The starting design was a nanobody (VHH) modelled against the UPF0223 protein GCM10007971_20360 from Bacilli, possibly a single domain of it.

Target sequence: MSYSYPIDETWSQQEIVDVVNFFNLIEQAYENQVRRDDIIALYRRFKEIVPSKSEEKQLFATFTKASGYAPYPVVKQARNPEVKNIRM

Starting design: EVQLVESGGRLVRTGGSLRLSCAASGLTLSFDPMSWFRQAPGKEREVVADISVRGKFTWHADFVKGRFTISRDNAKNTVYLQMNSLKPEDTAVYYCARKVPRGVSADYHWGQGTQVTVSS

All structures and binding effects here were computed and would need experiments to confirm them. Residues are numbered sequentially along each chain, not by an antibody scheme.

CDR2 made much of the interface. The backbones of binder K56 and T58 hydrogen-bonded to the target's N-terminal loop at Y3 and Y5, while binder F57 lay among target Y3, Y5, F63, A66 and S67. Binder W59 rested on target Q13 and I16, and binder R54 and K65 formed salt bridges with target E31 and E9, respectively. CDR1 and CDR3 met the target's helices, with binder K99 hydrogen-bonded to target N21 and N24. This design was the first parent sequence.

## Candidate 1: W59K

By the model's reckoning, the W59K variant was a far weaker binder than the parent sequence. The tryptophan had covered target Q13 and I16, and with lysine the nanobody could not be placed reliably. A flexible, charged chain was probably a poor substitute for a broad ring on this partly nonpolar patch. The swap was dropped.

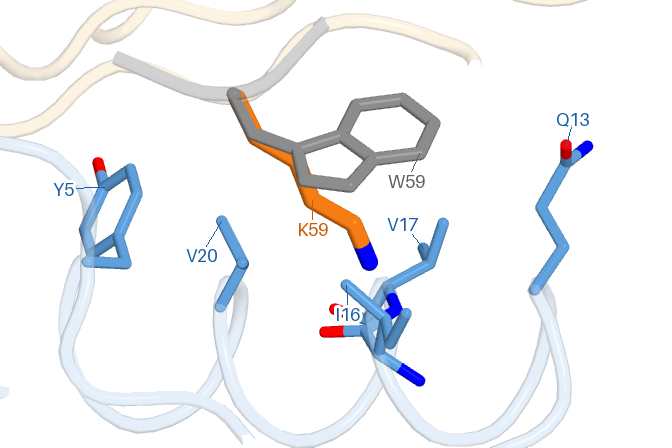
W59K laid onto the parent's pose, with the old side chain gray, the new one orange, and target residues including Q13, I16 and V20 blue. These views use one predicted model apiece and draw its polar contacts as dashes; the text follows the consensus of the predictions, so the two can differ.

## Candidate 2: F31Y, P33L, P101E

For F31Y, P33L and P101E together, predicted binding was much lower, and the parent sequence stayed. Binder F31 had touched target Q28 and E31, P33 had lain against target N24 and Q28, and P101 against target L25. No dependable pose emerged. A carboxylate beside that leucine may have been costly, but its effect could not be separated from the CDR1 swaps.

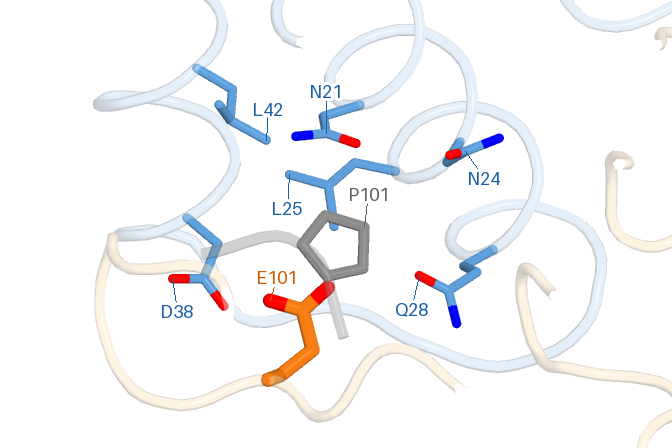
P101E laid onto the parent's pose, near target N21, N24 and L25.

## Candidate 3: F31H, D32E, I51V

Computed affinity after F31H, D32E and I51V stood below that of the parent sequence, which was kept. Binder F31 had leaned on target E31 and bonded through its backbone to Q28, whereas binder D32 and I51 only grazed target Q28 and Y5. The candidate's placement was uncertain, so contacts could not explain the loss.

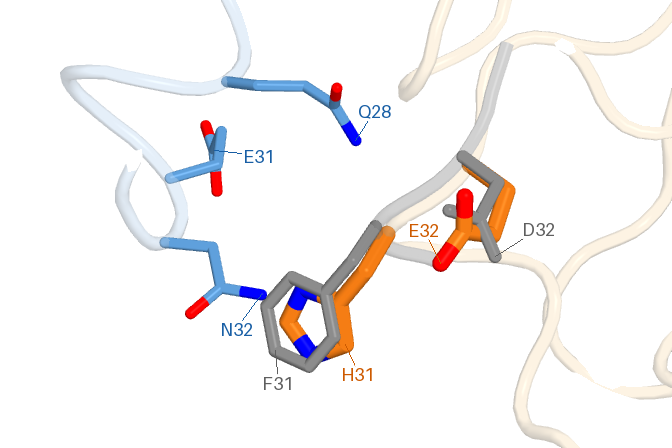
F31H and D32E beside target Q28, E31 and N32.

## Candidate 4: R102K

Modelling suggested that, upon R102K, the binder retained its affinity for the target. The arginine had sat near the like charge of target R35. Lysine instead brushed target D38, and binder V104 picked up contact with target A41. Any relief of repulsion was apparently too small to matter, and the swap was not kept.

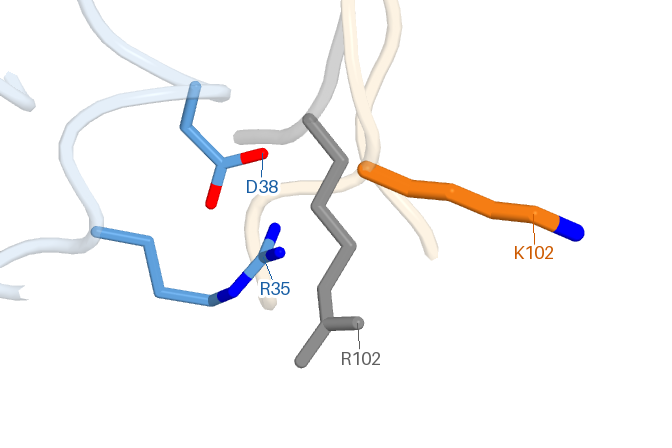
R102K with target R35 and D38.

## Candidate 5: F31T, T58H

The variant with F31T and T58H was, by the model's estimate, a stronger binder than the parent sequence. H58 kept the backbone pairing with target Y3 and Y5, lay along target S2 to S4, and added hydrogen bonds to both serines and the Y3 backbone. Binder T31 kept the backbone bond to target Q28 but gave up the packing on target E31. Nearby, binder V53, G55 and K56 gained contacts with target E27, S2 and S67, respectively.

A closer fit to the polar N-terminal loop may have helped, although neither swap was tested alone. Both entered the parent sequence.

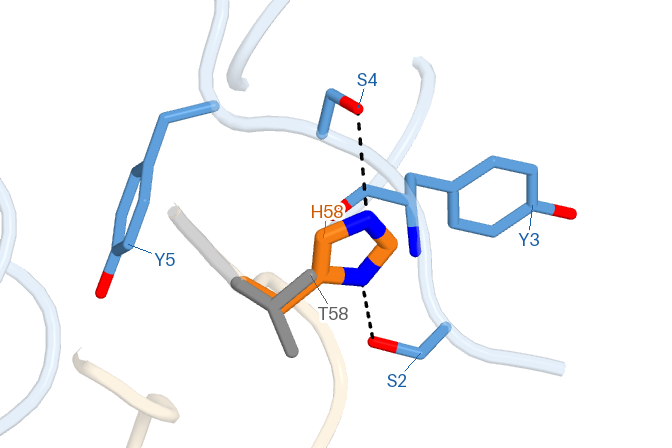
T58H along target S2, Y3, S4 and Y5.

## Candidate 6: V53S

For V53S, predicted binding to the target was higher. Valine had pressed against target E27, Q28 and E31, a polar, acidic stretch of helix. Serine hydrogen-bonded to E31, and binder V47 gained contact with target Q13. A small hydroxyl probably suited this surface better than methyl groups, which offer a carboxylate no bonding partner. The swap was carried forward.

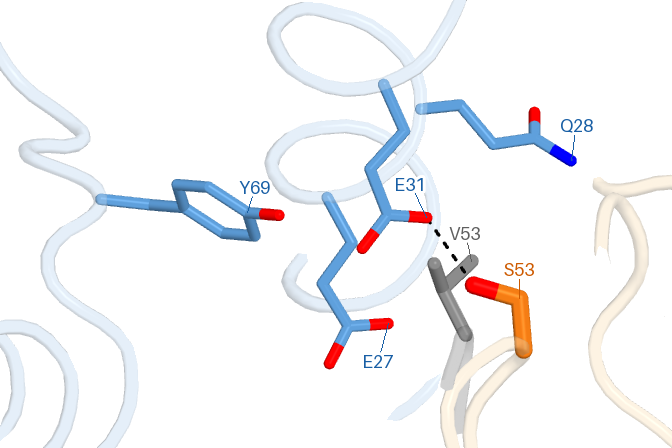
V53S among target E27, Q28, E31 and Y69.

## Candidate 7: F57L, H58T, P101L

After F57L, H58T and P101L, modelled affinity stood above that of the parent sequence. L57 stayed against target Y5, F63, A66 and S67 but no longer reached Y3. L101 covered target N24 and L25, as proline had, and extended to N21. Restoring T58 preserved the backbone pairing while giving up histidine's extra contacts, and the bond from binder G55 to target S2 also went.

The leucines may have fitted well enough to outweigh those losses. The parent sequence now carried F31T, V53S, F57L and P101L.

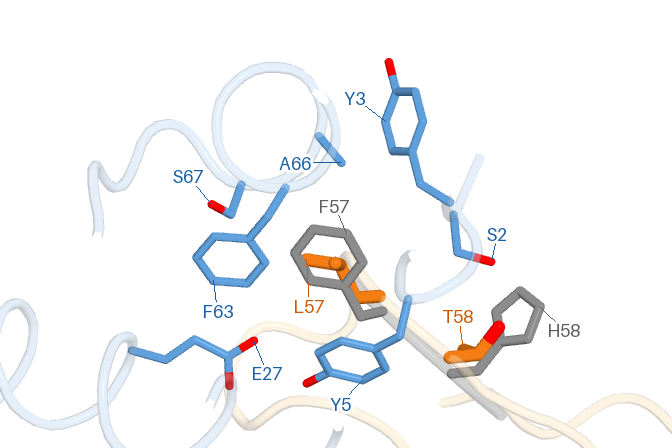
F57L and H58T with target S2, Y3, Y5, F63, A66 and S67.

## Candidate 8: S53D, T58N, S105Y

With S53D, T58N and S105Y, modelling suggested that the binder held about the same affinity. D53 lost serine's hydrogen bond and put a negative charge near target E27 and E31. N58 kept the backbone pairing and added a bond to target S2. Binder S105 had skimmed target N21, while Y105 found no lasting partner. A gain at 58 may have offset a cost at 53. The parent sequence was unchanged.

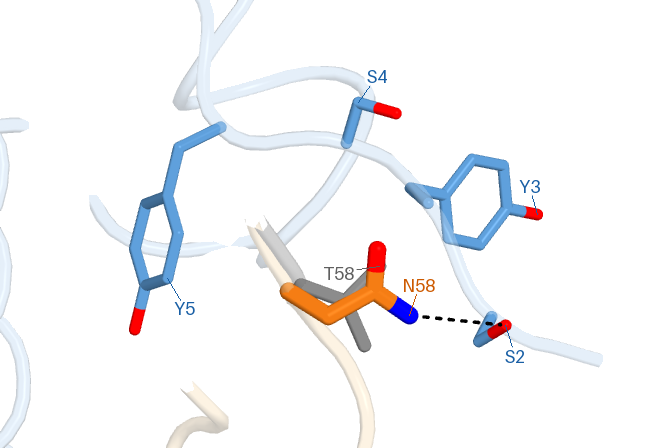
T58N beside target S2, Y3, S4 and Y5.

## Candidate 9: R54H, K56S, G103E

The model rated the R54H, K56S and G103E variant a much weaker binder than the parent sequence, and it was set aside. Binder R54 had been salt-bridged to target E31, while binder K56 and G103 had made backbone bonds to target Y3 and D38. The candidate had no trustworthy pose. Losing arginine's charge or bringing glutamate near D38 could each have contributed.

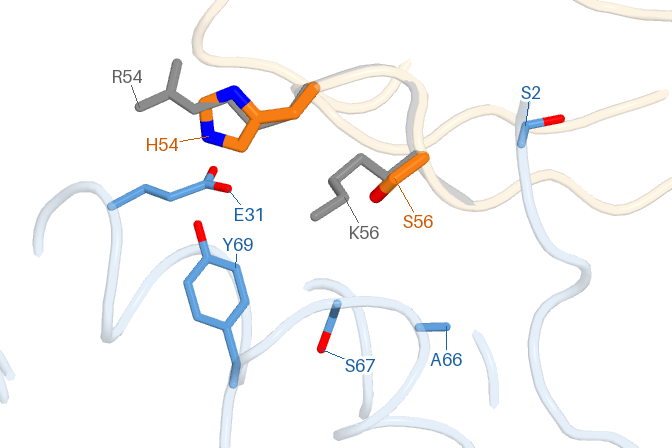
K56S and R54H laid onto the parent's pose, near target S2, E31, S67 and Y69.

## Candidate 10: L57F

For L57F, computed binding was lower. Phenylalanine kept leucine's partners, target Y5, F63, A66 and S67, and both it and binder K56 gained packing against target Y3. The added contacts did not explain the result, though the rigid ring may have fitted less comfortably. This single swap isolated a preference for leucine, which stayed.

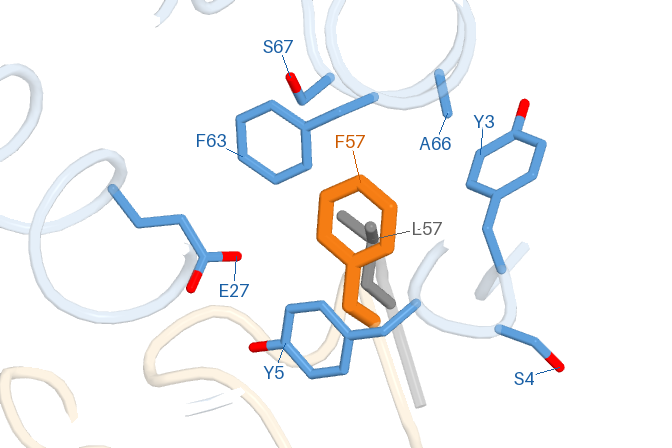
L57F among target Y3, Y5, F63, A66 and S67.

## Candidate 11: R54K, L57D

Predicted affinity after R54K and L57D fell far below that of the parent sequence, and neither was kept. Binder R54 had paired with target E31, and L57 had nestled against target Y5 and F63. The model found no convincing arrangement for the candidate. Since lysine preserved the charge at 54, aspartate in a largely nonpolar site seemed the likelier cause, though it was not isolated.

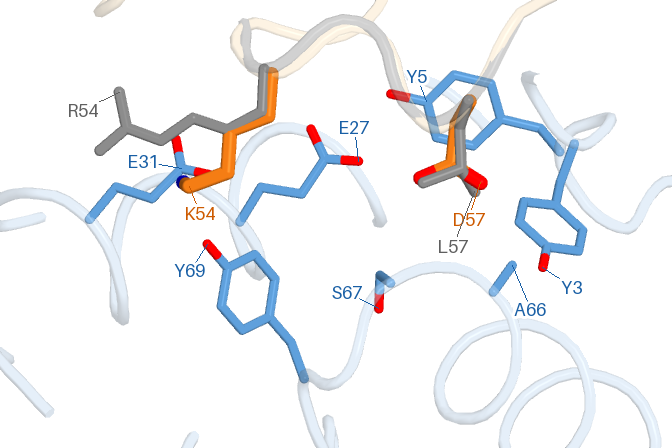
L57D and R54K laid onto the parent's pose, with target Y5, E27, E31, A66 and S67.

## Candidate 12: D50E, L57M, V104L

Upon D50E, L57M and V104L, the binder was predicted to retain its affinity. M57 kept leucine's contacts and added target Y3, while L104 extended from target A41 and L42 to R45. Either acid at binder position 50 only grazed target V20. Both packing sites seemed to tolerate another flexible, nonpolar side chain, but the parent sequence stayed.

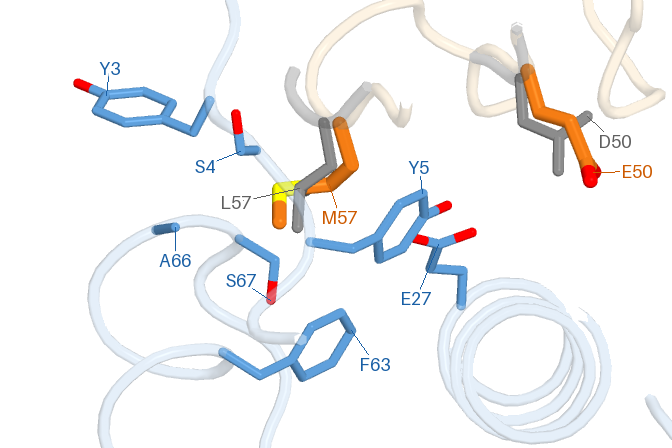
L57M and D50E with target Y3, Y5, F63, A66 and S67.

## Candidate 13: L57F, K99I

By the model's reckoning, the L57F and K99I variant bound far more weakly than the parent sequence. It could not be positioned with confidence and was dropped. Binder L57 had filled the site by target Y5 and F63, and K99 had made hydrogen bonds to target N21 and N24 that an isoleucine side chain cannot supply. L57F alone had cost less, which implicated K99I in the further loss.

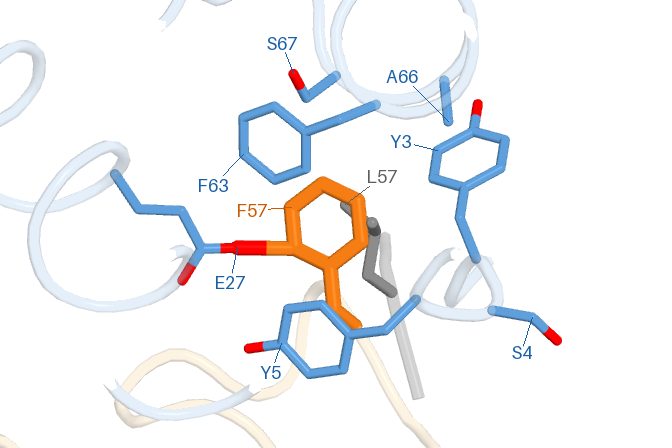
L57F near target Y3, Y5, F63 and S67.

## Candidate 14: S53R, K56Y, W59Y

For S53R, K56Y and W59Y, expected binding was much lower, and none was retained. In the parent sequence, S53 had bonded to target E31, K56 had paired with the target Y3 backbone, and W59 had covered target I7 and I16. Without a reliable pose, crowding at 53 or 56 and reduced nonpolar coverage at 59 all remained possible causes.

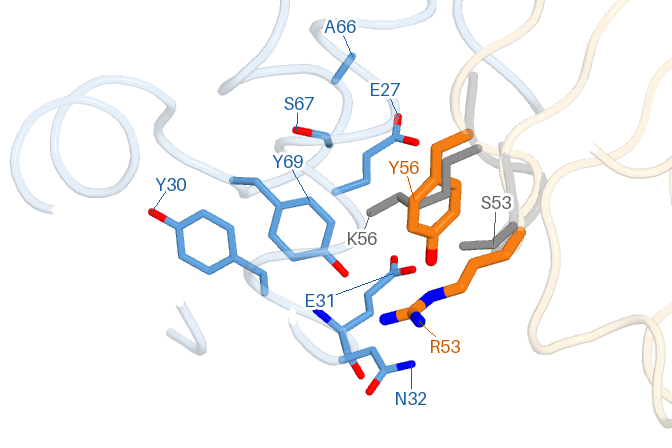
S53R and K56Y laid onto the parent's pose, near target E27, E31, S67 and Y69.

## Candidate 15: T58I, G103M

Modelled affinity after T58I and G103M stood far below that of the parent sequence, so both were discarded. Both positions kept their backbone bonds. I58 added packing on target S2, M103 reached target D37 and A41, and binder V47 gained a backbone bond to target Q13. These contacts did not account for the drop, although nonpolar bulk may have cut polar groups off from water.

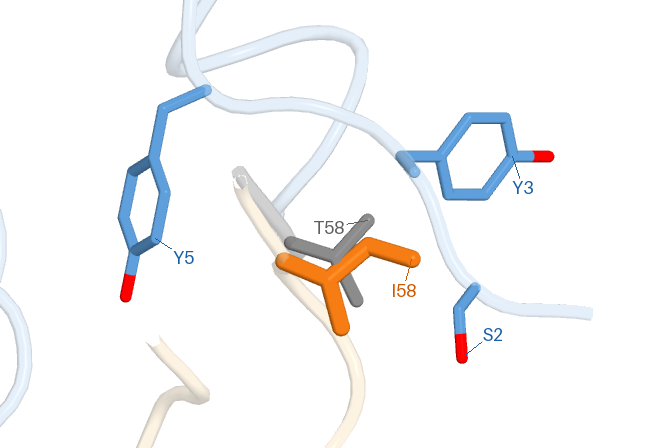
T58I beside target S2, Y3 and Y5.

## Candidate 16: G55S, V104I, S105N

Modelling suggested that, upon G55S, V104I and S105N, the binder lost much of its affinity. G55 had lightly touched target S2, whereas S55 bonded to target E27, and the salt bridge from binder R54 to target E31 disappeared. I104 held target A41 but lost L42, and N105 gave up a faint contact with target N21. Disturbance of either loop could have been responsible. The parent sequence stood.

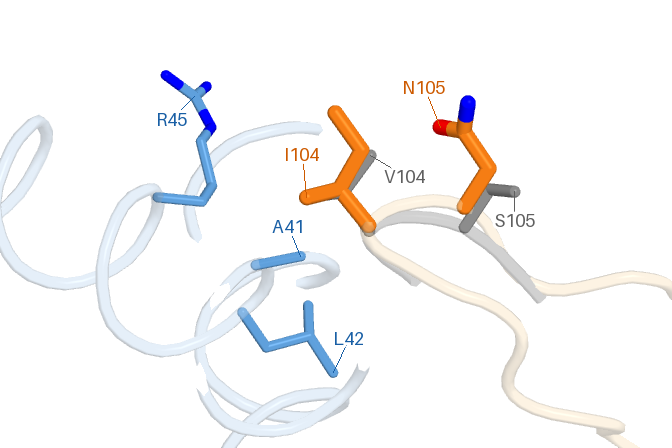
V104I and S105N with target A41, L42 and R45.

## Candidate 17: S52T, L57F, S105R

The S52T, L57F and S105R variant was computed to be a far weaker binder than the parent sequence and was not kept. T52 pressed on target Y5 and E27, which serine had only brushed, and F57 added target Y3 and E27. R105 traded a glancing contact with target N21 for packing on Q14 and a salt bridge with D18, but approached the like charge of target R45. Binder V104 also reached R45, while binder K99 lost its bond to target N24. Crowding, repulsion or that lost bond may have compounded the cost of phenylalanine.

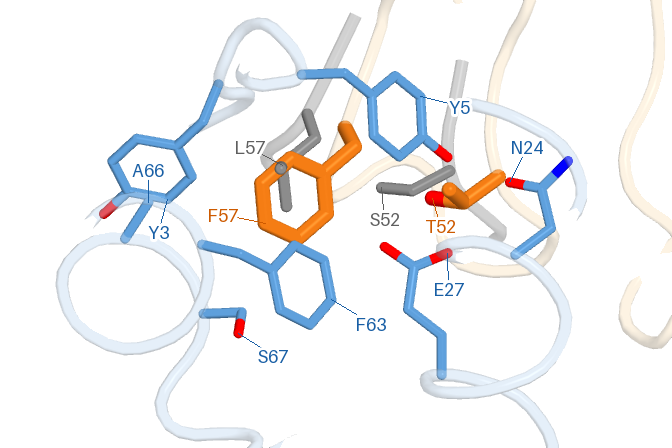
L57F and S52T among target Y3, Y5, N24, E27 and F63.

## What the predictions favor

The best design was candidate 7, which carried F31T, V53S, F57L and P101L and was predicted to bind far better than the start, with a confidently modelled interface.

Final design: EVQLVESGGRLVRTGGSLRLSCAASGLTLSTDPMSWFRQAPGKEREVVADISSRGKLTWHADFVKGRFTISRDNAKNTVYLQMNSLKPEDTAVYYCARKVLRGVSADYHWGQGTQVTVSS

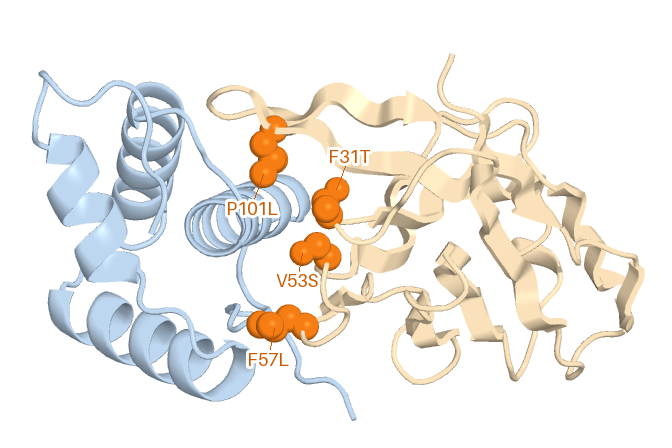
The final complex, with the target pale blue, the binder pale orange, and side chains that differ from the start as orange spheres.

The predictions favored a CDR2 whose backbone paired with target Y3 and Y5 through binder positions 56 and 58, with a polar side chain at 58. Position 57 called for a flexible, nonpolar residue against target Y5, F63, A66 and S67: leucine beat phenylalanine, and methionine was tolerated in combination. Target E31 was best met by serine at binder position 53 and arginine at 54, and target I7 and I16 by tryptophan at 59.

In CDR3, the favored arrangement had K99 bonding to target N21 and N24, leucine at 101 over target L25, glycine at 103 beside target D38, and valine or leucine at 104 on target A41 and L42. Much of this rested on grouped swaps, as did the case for threonine at binder position 31.

The clearest things to avoid were lysine at 59 and phenylalanine at 57. Grouped swaps also cautioned against acids at 57, 101 or 103, nonpolar bulk at 58 and 103 together, and replacing R54 or K99. Extra contacts alone were a poor guide, since several candidates touched more of the target and were still predicted to bind more weakly.